Mutating a minibinder against an archaeal diphthine--ammonia ligase

The target is diphthine--ammonia ligase from a Thermoplasmata archaeon: MDVASLISGGKDSLFASYVAMQFGWDVKYFLSVIPDDIHSCLFHGLNLHLLDLISKLTGKPVIRIESKGNEVEDLIELLKRVDVEGVVNGAVASDYQRTRFNHACKCAGKKSFTPIWHKDPEKLLELQTMAGFRFLIVASAAEGLEKWLGKEIGRENVRAFIEDCKRLRVHPCGEGGEYETFVLECPLYKGKMILREKEFVREGDFSYVILKKVDVVESF

The starting binder has 66 residues: SMKFKIIRLMAGDDPSDEELEKFLQFVKEKLNGGSFSSDDNEALFEFMNFDSDEFLSMYREWKAKQ

In silico complex, binder last:
């Protein structure tokens, strides 16, 4: 089956794409809706300038649309442009996201697939890092997680990160926007990203990282 | 394979790769109405949409028949 996958560059959306591929589906396109507000509840808006690097590293086109203010309608419009049978998304526990993705797919005549929905969040993080995912924490809205902001999570430290999430009563997969990620290395990439320059920004209780300069190291 | 690691995680069990190939064949047959069809990939992807309870129900049914 030919599918498209909704991505933000975060760990869950890329991992959902990886799951689809491991079960024999052809992920032909990556799709992104670029929100007009970084606080969007539907789409992650941070570091989207790096989506072209994901296209380069995966060899897959990224098709994007800028939001006109109605993100569900913008998603429907995007889905109607792509010649695929189904659409993959990385929702884990957000009913808000899953309901809207399912609705948009129905309106566009596409099958909707949420392959990591309601999976155990600690086991998901462990599996992602075991699969070779390495990601940065690029946003935090949770008191006590700021020490992880701008840090890489990989197999060597994922357990420590999980334990801190548990102590702080934060959903380990970042449900509700308590933290956001950007993937530097994963099995979908023919190579990796290397962060060269970053900028920390604080807006009240919300802190985030702008990835200002990112290099690509391709695998031969 | 990583697909087998994913299944082991969701099942909370440690079957062999050979057992998991049989399980995946059972899933395809069950979702395709007990016939082999060209839609095996669609059946497997619909299986991946299962929540944990739906997954475990199918896994336990297969296990009981072994």
């Amino acid at each position: 089956m030919d599918v498209a996958s909704l991505i933000s560059g975060g760990k869950d959306s890329l991992f959902a794409s990886y799951v689809a591929m491991q079960f024999g589906w052809d992920v032909k396109y990556f799709l992104s809706v670029i929100p007009d507000d970084i606080h969007s509840c539907l789409f992650h808006g941070l570091n989207l300038h790096l989506l072209d690097l994901i296209s380069k590293l995966t060899g897959k086109p990224v098709i994007r649309i800028e939001s006109k203010g109605n993100e569900v309608e913008d998603l429907i419009e995007l889905l109607k442009r792509v010649d695929v049978e189904g659409v993959v998304n990385g929702a884990v526990a957000s009913d808000y996201q899953r309901t809207r993705f399912n609705h948009a797919c129905k309106c566009a005549g596409k099958k909707s697939f949420t392959p990591i929905w309601h999976k155990d969040p600690e086991k998901l993080l462990e599996l992602q890092t075991m699969a070779g995912f390495r990601f940065l924490i690029v946003a935090s809205a949770a008191e006590g997680l700021e020490k992880w902001l701008g840090k890489e999570i990989g197999r060597e430290n994922v357990r420590a990160f999980i334990e801190d999430c548990k102590r702080l009563r934060v959903h380990p997969c970042g449900e509700g926007g308590e933290y956001e990620t950007f993937v530097l290395e994963c099995p979908l990439y023919k190579g990796k990203m290397i962060l060269r320059e970053k900028e920390f920004v604080r807006e009240g209780d919300f802190s985030y990282v702008i990835l200002k300069k990112v290099d690509v190291v391709e695998s031969f | 394979s990583m697909k087998f690691k994913i299944i082991r995680l969701m099942a909370g069990d440690d079957p062999s790769d050979e057992e998991l190939e049989k399980f995946l064949q059972f899933v395809k047959e069950k979702l395709n109405g007990g016939s082999f069809s060209s839609d095996d990939n669609e059946a497997l992807f619909e299986f991946m949409n299962f929540d944990s309870d739906e997954f475990l129900s199918m896994y336990r049914e297969w296990k009981a028949k072994q």

The site combines a largely hydrophobic surface with several charged residues. The binder's first helix lies against target Tyr18, Gln22, Phe23, Lys119, Lys123, Leu127 and Ala131. Its third helix covers target Val19, Phe23, Trp25, Phe113 and Pro115 and reaches Glu85 and Lys111, while the loop that follows hydrogen-bonds to His118 and Lys119.

All structures and outcomes here come from prediction, and no affinity has been measured. Each trial mutates the best binder so far, called the reference, and is compared with it.

Trial 1. Ile7Gln gives a poorer predicted binder. Ile7, in the first helix, has no persistent contact with the target, and the variant cannot be placed reliably, so contacts do not explain the result. A polar amide may support the binder's own packing less well.

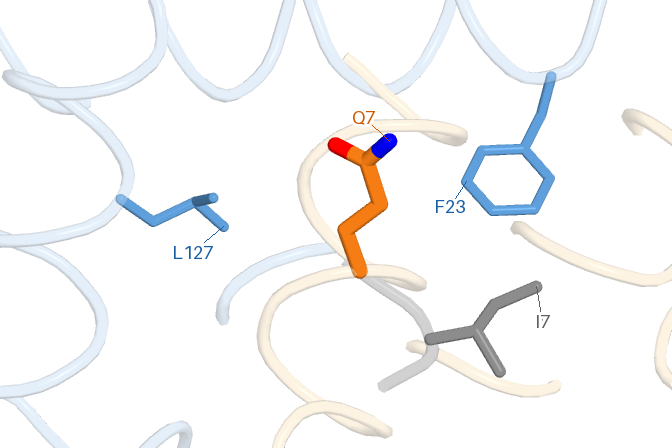
Ile7Gln overlaid on the reference pose near Phe23 and Leu127, with the old side chain gray, the new one orange and target residues blue. In every panel, a dashed line is a polar contact in that particular model; only those that persist from model to model count as bonds in the text.

Trial 2. With Met10Asn, predicted binding is reduced. Met10 rests against target Lys119, and the mutant has no dependable docking position. Asparagine is shorter, more polar and less suited to a helix, so it probably cannot replace that contact.

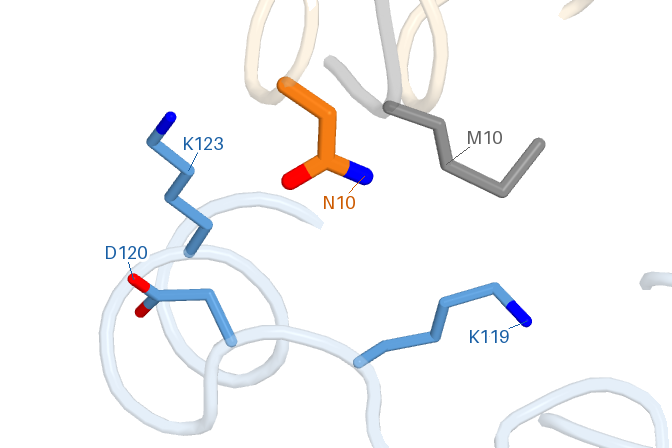
Met10Asn overlaid on the reference pose, with target Lys119, Asp120 and Lys123.

Trial 3. Asp51Glu scores below the reference. This loop residue has no lasting target contact, and the variant's placement is uncertain. The charge is conserved, so the extra methylene may disturb the loop, though the contacts offer no explanation.

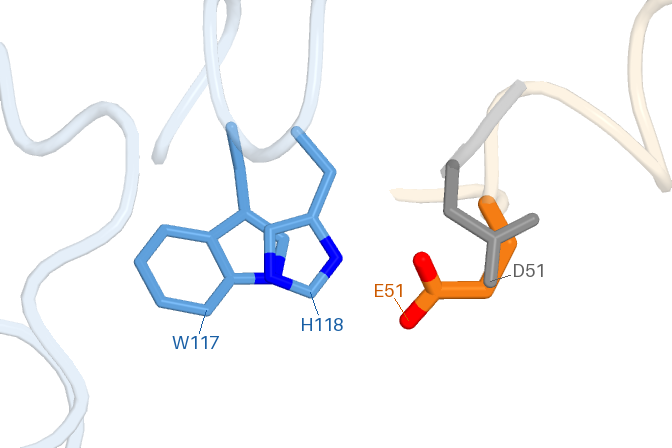
Asp51Glu overlaid on the reference pose, beside target Trp117 and His118.

Trial 4. Glu42Asp leaves predicted binding essentially unchanged. Glu42, in the third helix, forms a salt bridge with target Lys111 while sitting close to the like charge of Glu85. The shorter aspartate stays near Glu85 but loses the bridge, which therefore seems to contribute little. Glu42 is retained.

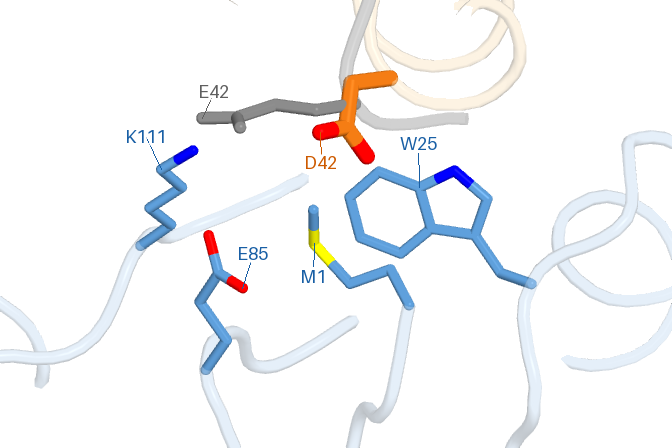
Glu42Asp with target Met1, Trp25, Glu85 and Lys111.

Trial 5. Met10Gln with Ser52Pro is predicted to bind more weakly. In the reference, Met10 touches target Lys119 and Ser52 hydrogen-bonds to the backbone of target His118; the double mutant has no well-defined binding mode. Proline lacks the hydroxyl and constrains the loop, while glutamine makes position 10 polar. Either could be responsible.

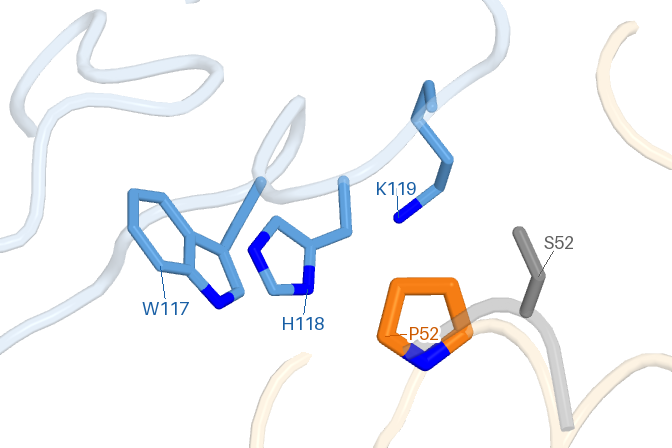
Ser52Pro overlaid on the reference pose, near target Trp117, His118 and Lys119.

Trial 6. Glu42Ile is expected to reduce affinity. Isoleucine cannot pair with target Lys111, and the model no longer settles on a position for the binder. Since aspartate loses the same bridge without penalty, the likelier problem is replacing an acid with a branched hydrocarbon beside charged target residues.

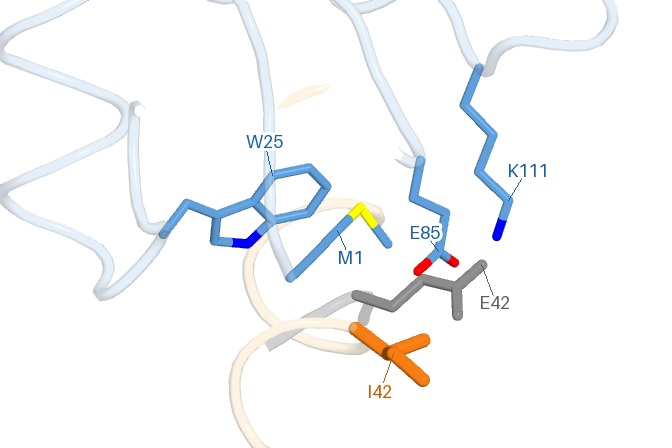
Glu42Ile overlaid on the reference pose, with target Met1, Trp25, Glu85 and Lys111.

Trial 7. Combining Glu42Ala and Ser52Lys produces a poorer predicted binder. The mutations remove the carboxylate facing target Lys111 and the hydroxyl at the backbone of His118, and the docking becomes unreliable. Their effects cannot be separated.

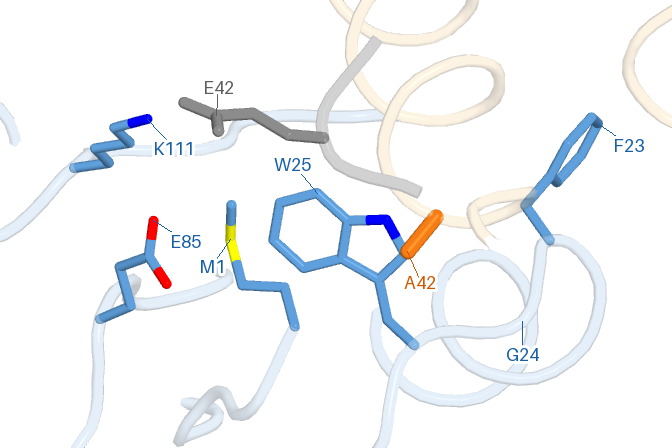
Glu42Ala overlaid on the reference pose, among target Met1, Phe23, Gly24, Trp25, Glu85 and Lys111.

Trial 8. The pair Ile6Gln and Glu46Arg scores below the reference. Ile6 lies against target Leu127, whereas Glu46 has no stable partner on the target. No trustworthy complex emerges. Putting an amide against a leucine is a plausible cost, but the charge reversal in the third helix may matter too.

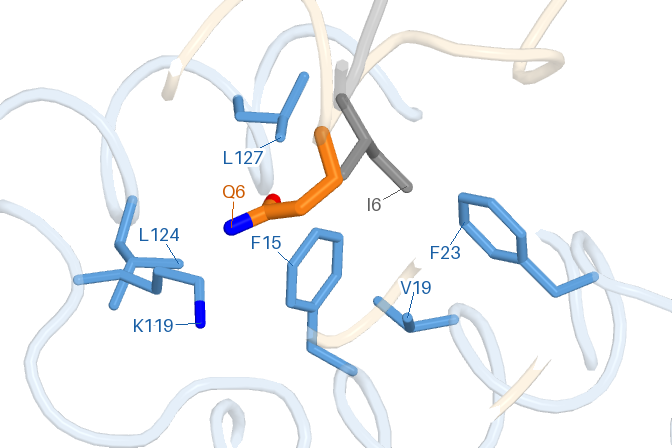
Ile6Gln overlaid on the reference pose, with target Phe15, Val19, Phe23, Lys119, Leu124 and Leu127.

Trial 9. Predicted binding is reduced by Glu42Trp together with Ser52Ala. The side chains that engage target Lys111 and His118 are again both replaced, and the binder's position is left unresolved. A large indole may fit poorly where the acid sits, although losing the serine hydroxyl could also account for the result.

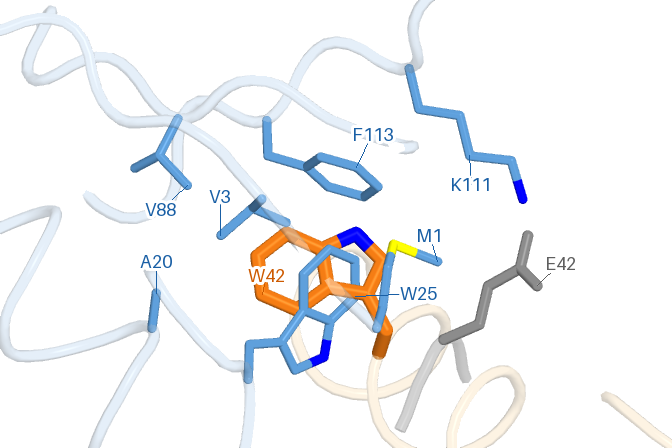
Glu42Trp overlaid on the reference pose, with target residues including Trp25, Lys111 and Phe113.

Trial 10. Leu44His is predicted to bind more weakly. Leu44, in the third helix, only grazes target Phe23, yet the variant cannot be docked with confidence. So light a contact hardly explains this; leucine may also help hold the binder's helices together, a role less suited to a polar imidazole.

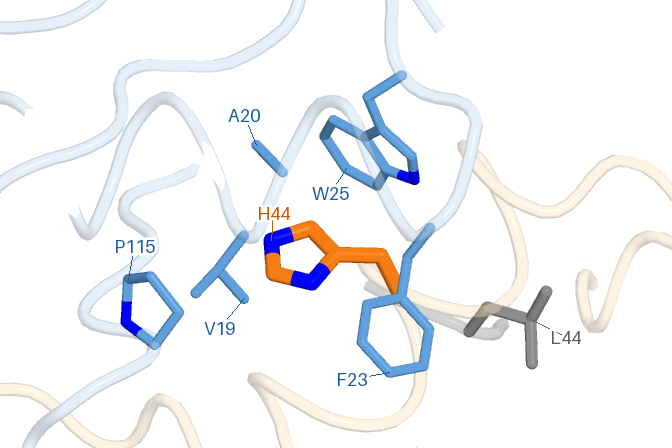
Leu44His overlaid on the reference pose, near target Val19, Ala20, Phe23, Trp25 and Pro115.

Trial 11. Leu9Phe with Phe50Gln gives a far better predicted binder, which becomes the reference. The binder shifts on the target. Where Leu9 touches target Lys123 and Leu127, Phe9 also reaches Lys119 and Leu124. Position 50 gives up its backbone hydrogen bond to Lys119, and the glutamine just brushes target Lys111 and Phe113. Binder Ile6 moves from Leu127 to Val19 and Gln22, and binder Lys5 gains Met130, while binder Met2 and Met10 lose their side-chain packing with Gln22 and Lys119, respectively. The gain probably reflects this reseating as a whole and cannot be assigned to either mutation.

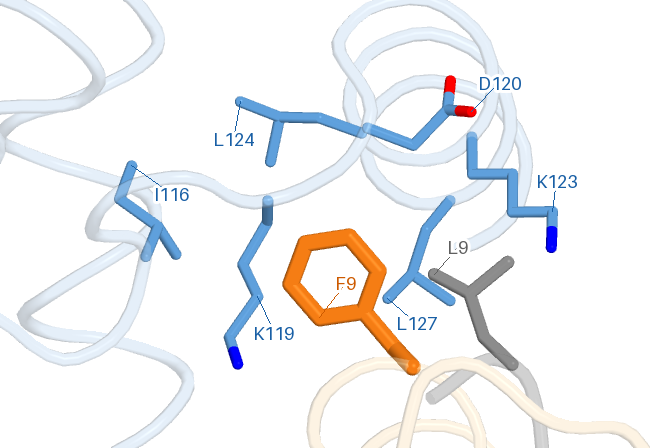
Leu9Phe with target Ile116, Lys119, Asp120, Lys123, Leu124 and Leu127.

Trial 12. Glu42Lys scores below the new reference. In the shifted pose, Glu42 hydrogen-bonds to the backbone of target Met1, lies against Gly24 and Trp25, and uses its own backbone to bond with Phe23 and Trp25. Lysine keeps the Gly24 and Trp25 contacts but loses the bonds to Met1 and Phe23. Binder Met10 regains its packing with Lys119, apparently without compensating. An amine cannot accept hydrogen bonds as a carboxylate does, which may explain the decline.

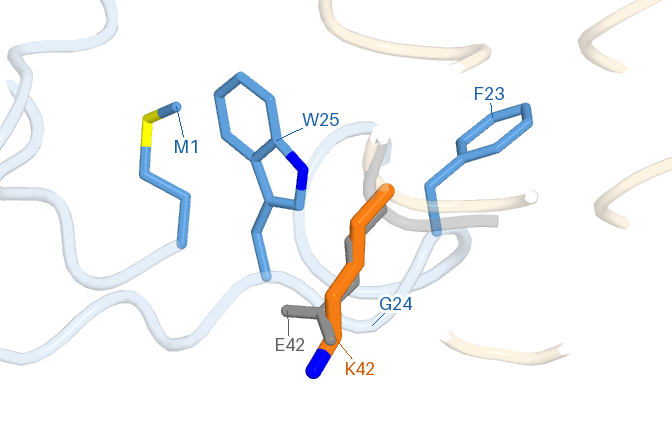
Glu42Lys beside target Met1, Phe23, Gly24 and Trp25.

Trial 13. With Lys3Leu and Phe9Leu, predicted binding is improved, and both are carried forward. Lys3 touches target Phe23; Leu3 contacts Gln22 as well, and its nonpolar side chain plausibly suits the aromatic ring better. Back at position 9, leucine keeps the phenylalanine's contacts with target Lys119, Lys123, Leu124 and Leu127. Binder Met2 and Lys5 also gain Leu127. Neither mutation is isolated, but the shifted pose evidently does not need Phe9, hinting that Phe50Gln matters in trial 11.

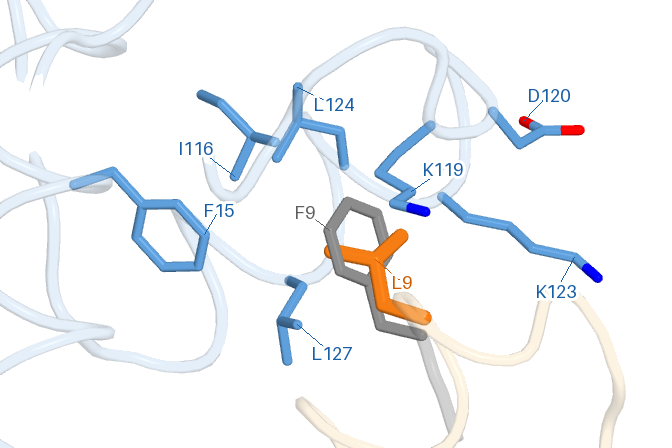
Phe9Leu with target Phe15, Ile116, Lys119, Asp120, Lys123, Leu124 and Leu127.

Trial 14. Ile6Arg plus Met48Val is expected to reduce affinity sharply. In the reference, Ile6 fits against target Val19, Gln22 and Phe23, and Met48 meets Phe23 from the third helix. The variant has no reliable bound arrangement. Arginine brings a bulky charge to a mostly nonpolar patch, and valine is shorter than methionine and less favorable in a helix, so both could undermine the packing around Phe23.

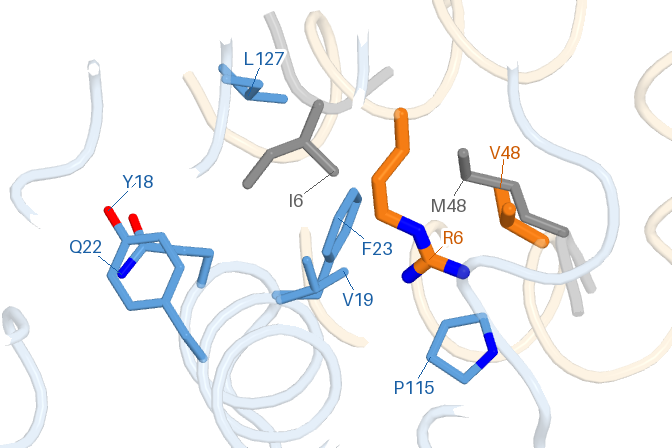
Ile6Arg and Met48Val overlaid on the reference pose, with target Tyr18, Val19, Gln22, Phe23, Pro115 and Leu127.

Trial 15. Phe26Ile is predicted to bind more tightly and becomes the reference. Neither side chain at this second-helix position makes a sustained target contact. Elsewhere, binder Met10 gains target Pro115 and binder Asp51 forms a salt bridge with target Arg98, while binder Gln50 leaves Phe113. The effect is presumably indirect, with the smaller residue letting the binder's helices settle differently.

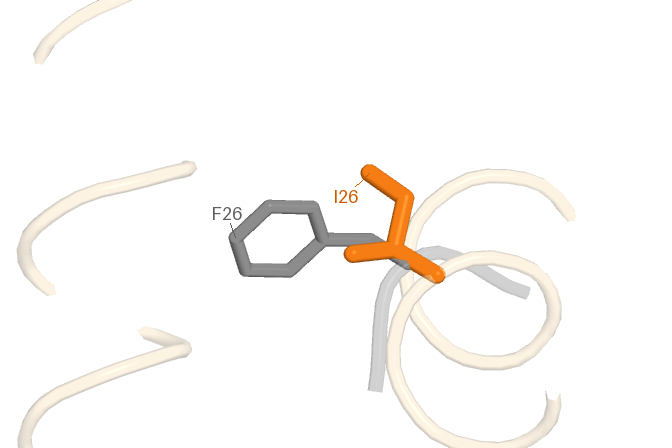
Phe26Ile, with no target residue close enough to be drawn.

Trial 16. Leu44Glu yields a much poorer predicted binder. Leu44 now sits against target Phe23, which glutamate scarcely reaches. Binder Ile6 and Asn41 also lose Phe23, and binder Met10 loses Pro115. A charge here appears to loosen the surrounding hydrophobic cluster. Together with the histidine variant, this suggests that position 44 needs a nonpolar side chain.

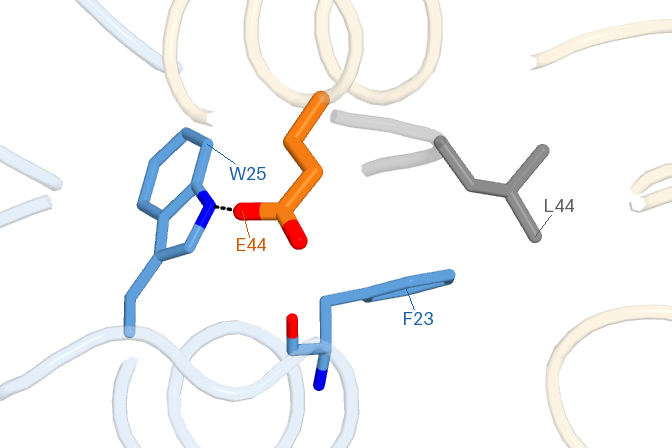
Leu44Glu beside target Phe23 and Trp25.

The best design comes from trial 15 and differs from the start by Lys3Leu, Phe26Ile and Phe50Gln. It is a far better predicted binder, with a confidently modelled interface: SMLFKIIRLMAGDDPSDEELEKFLQIVKEKLNGGSFSSDDNEALFEFMNQDSDEFLSMYREWKAKQ

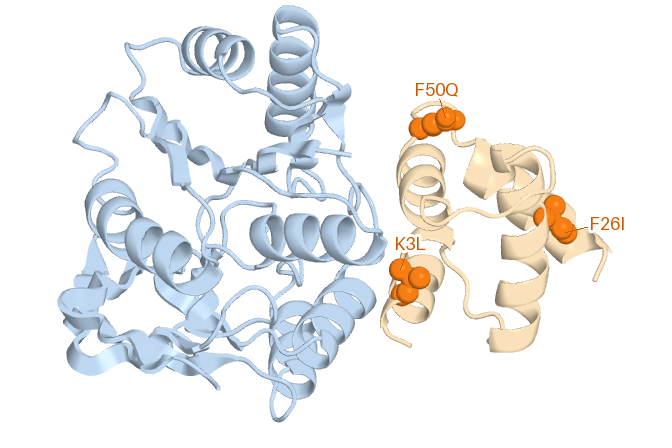
The final complex, with the target pale blue, the binder pale orange and the side chains that differ from the start as orange spheres.

For this target, the predictions favor a hydrophobic cluster around Phe23, supplied by binder Leu3, Ile6, Ile7, Leu44, Phe45 and Met48, with Asn41 alongside. Binder Phe45 extends the cluster to target Val19, Ala20, Trp25 and Pro115. Along the first helix, binder Met2, Lys5 and Leu9 cover target Leu127 and its neighbors, with leucine sufficient at position 9, and Met10 reaches Pro115.

At the polar margins, the models favor an acid at binder position 42, where glutamate bonds to the backbone of target Met1. Binder Glu46 pairs with target Lys111 despite the nearby Glu85, and binder Asp51 pairs with target Arg98. The best design also has glutamine at 50 and isoleucine at 26, so positions with little direct contact deserve attention.

The predictions argue against polar or charged replacements at binder positions 7, 10 and 44, isoleucine or lysine at 42, and lengthening Asp51. Keeping Ile6, Glu46, Met48 and Ser52 also looks prudent, though each is changed only alongside another mutation.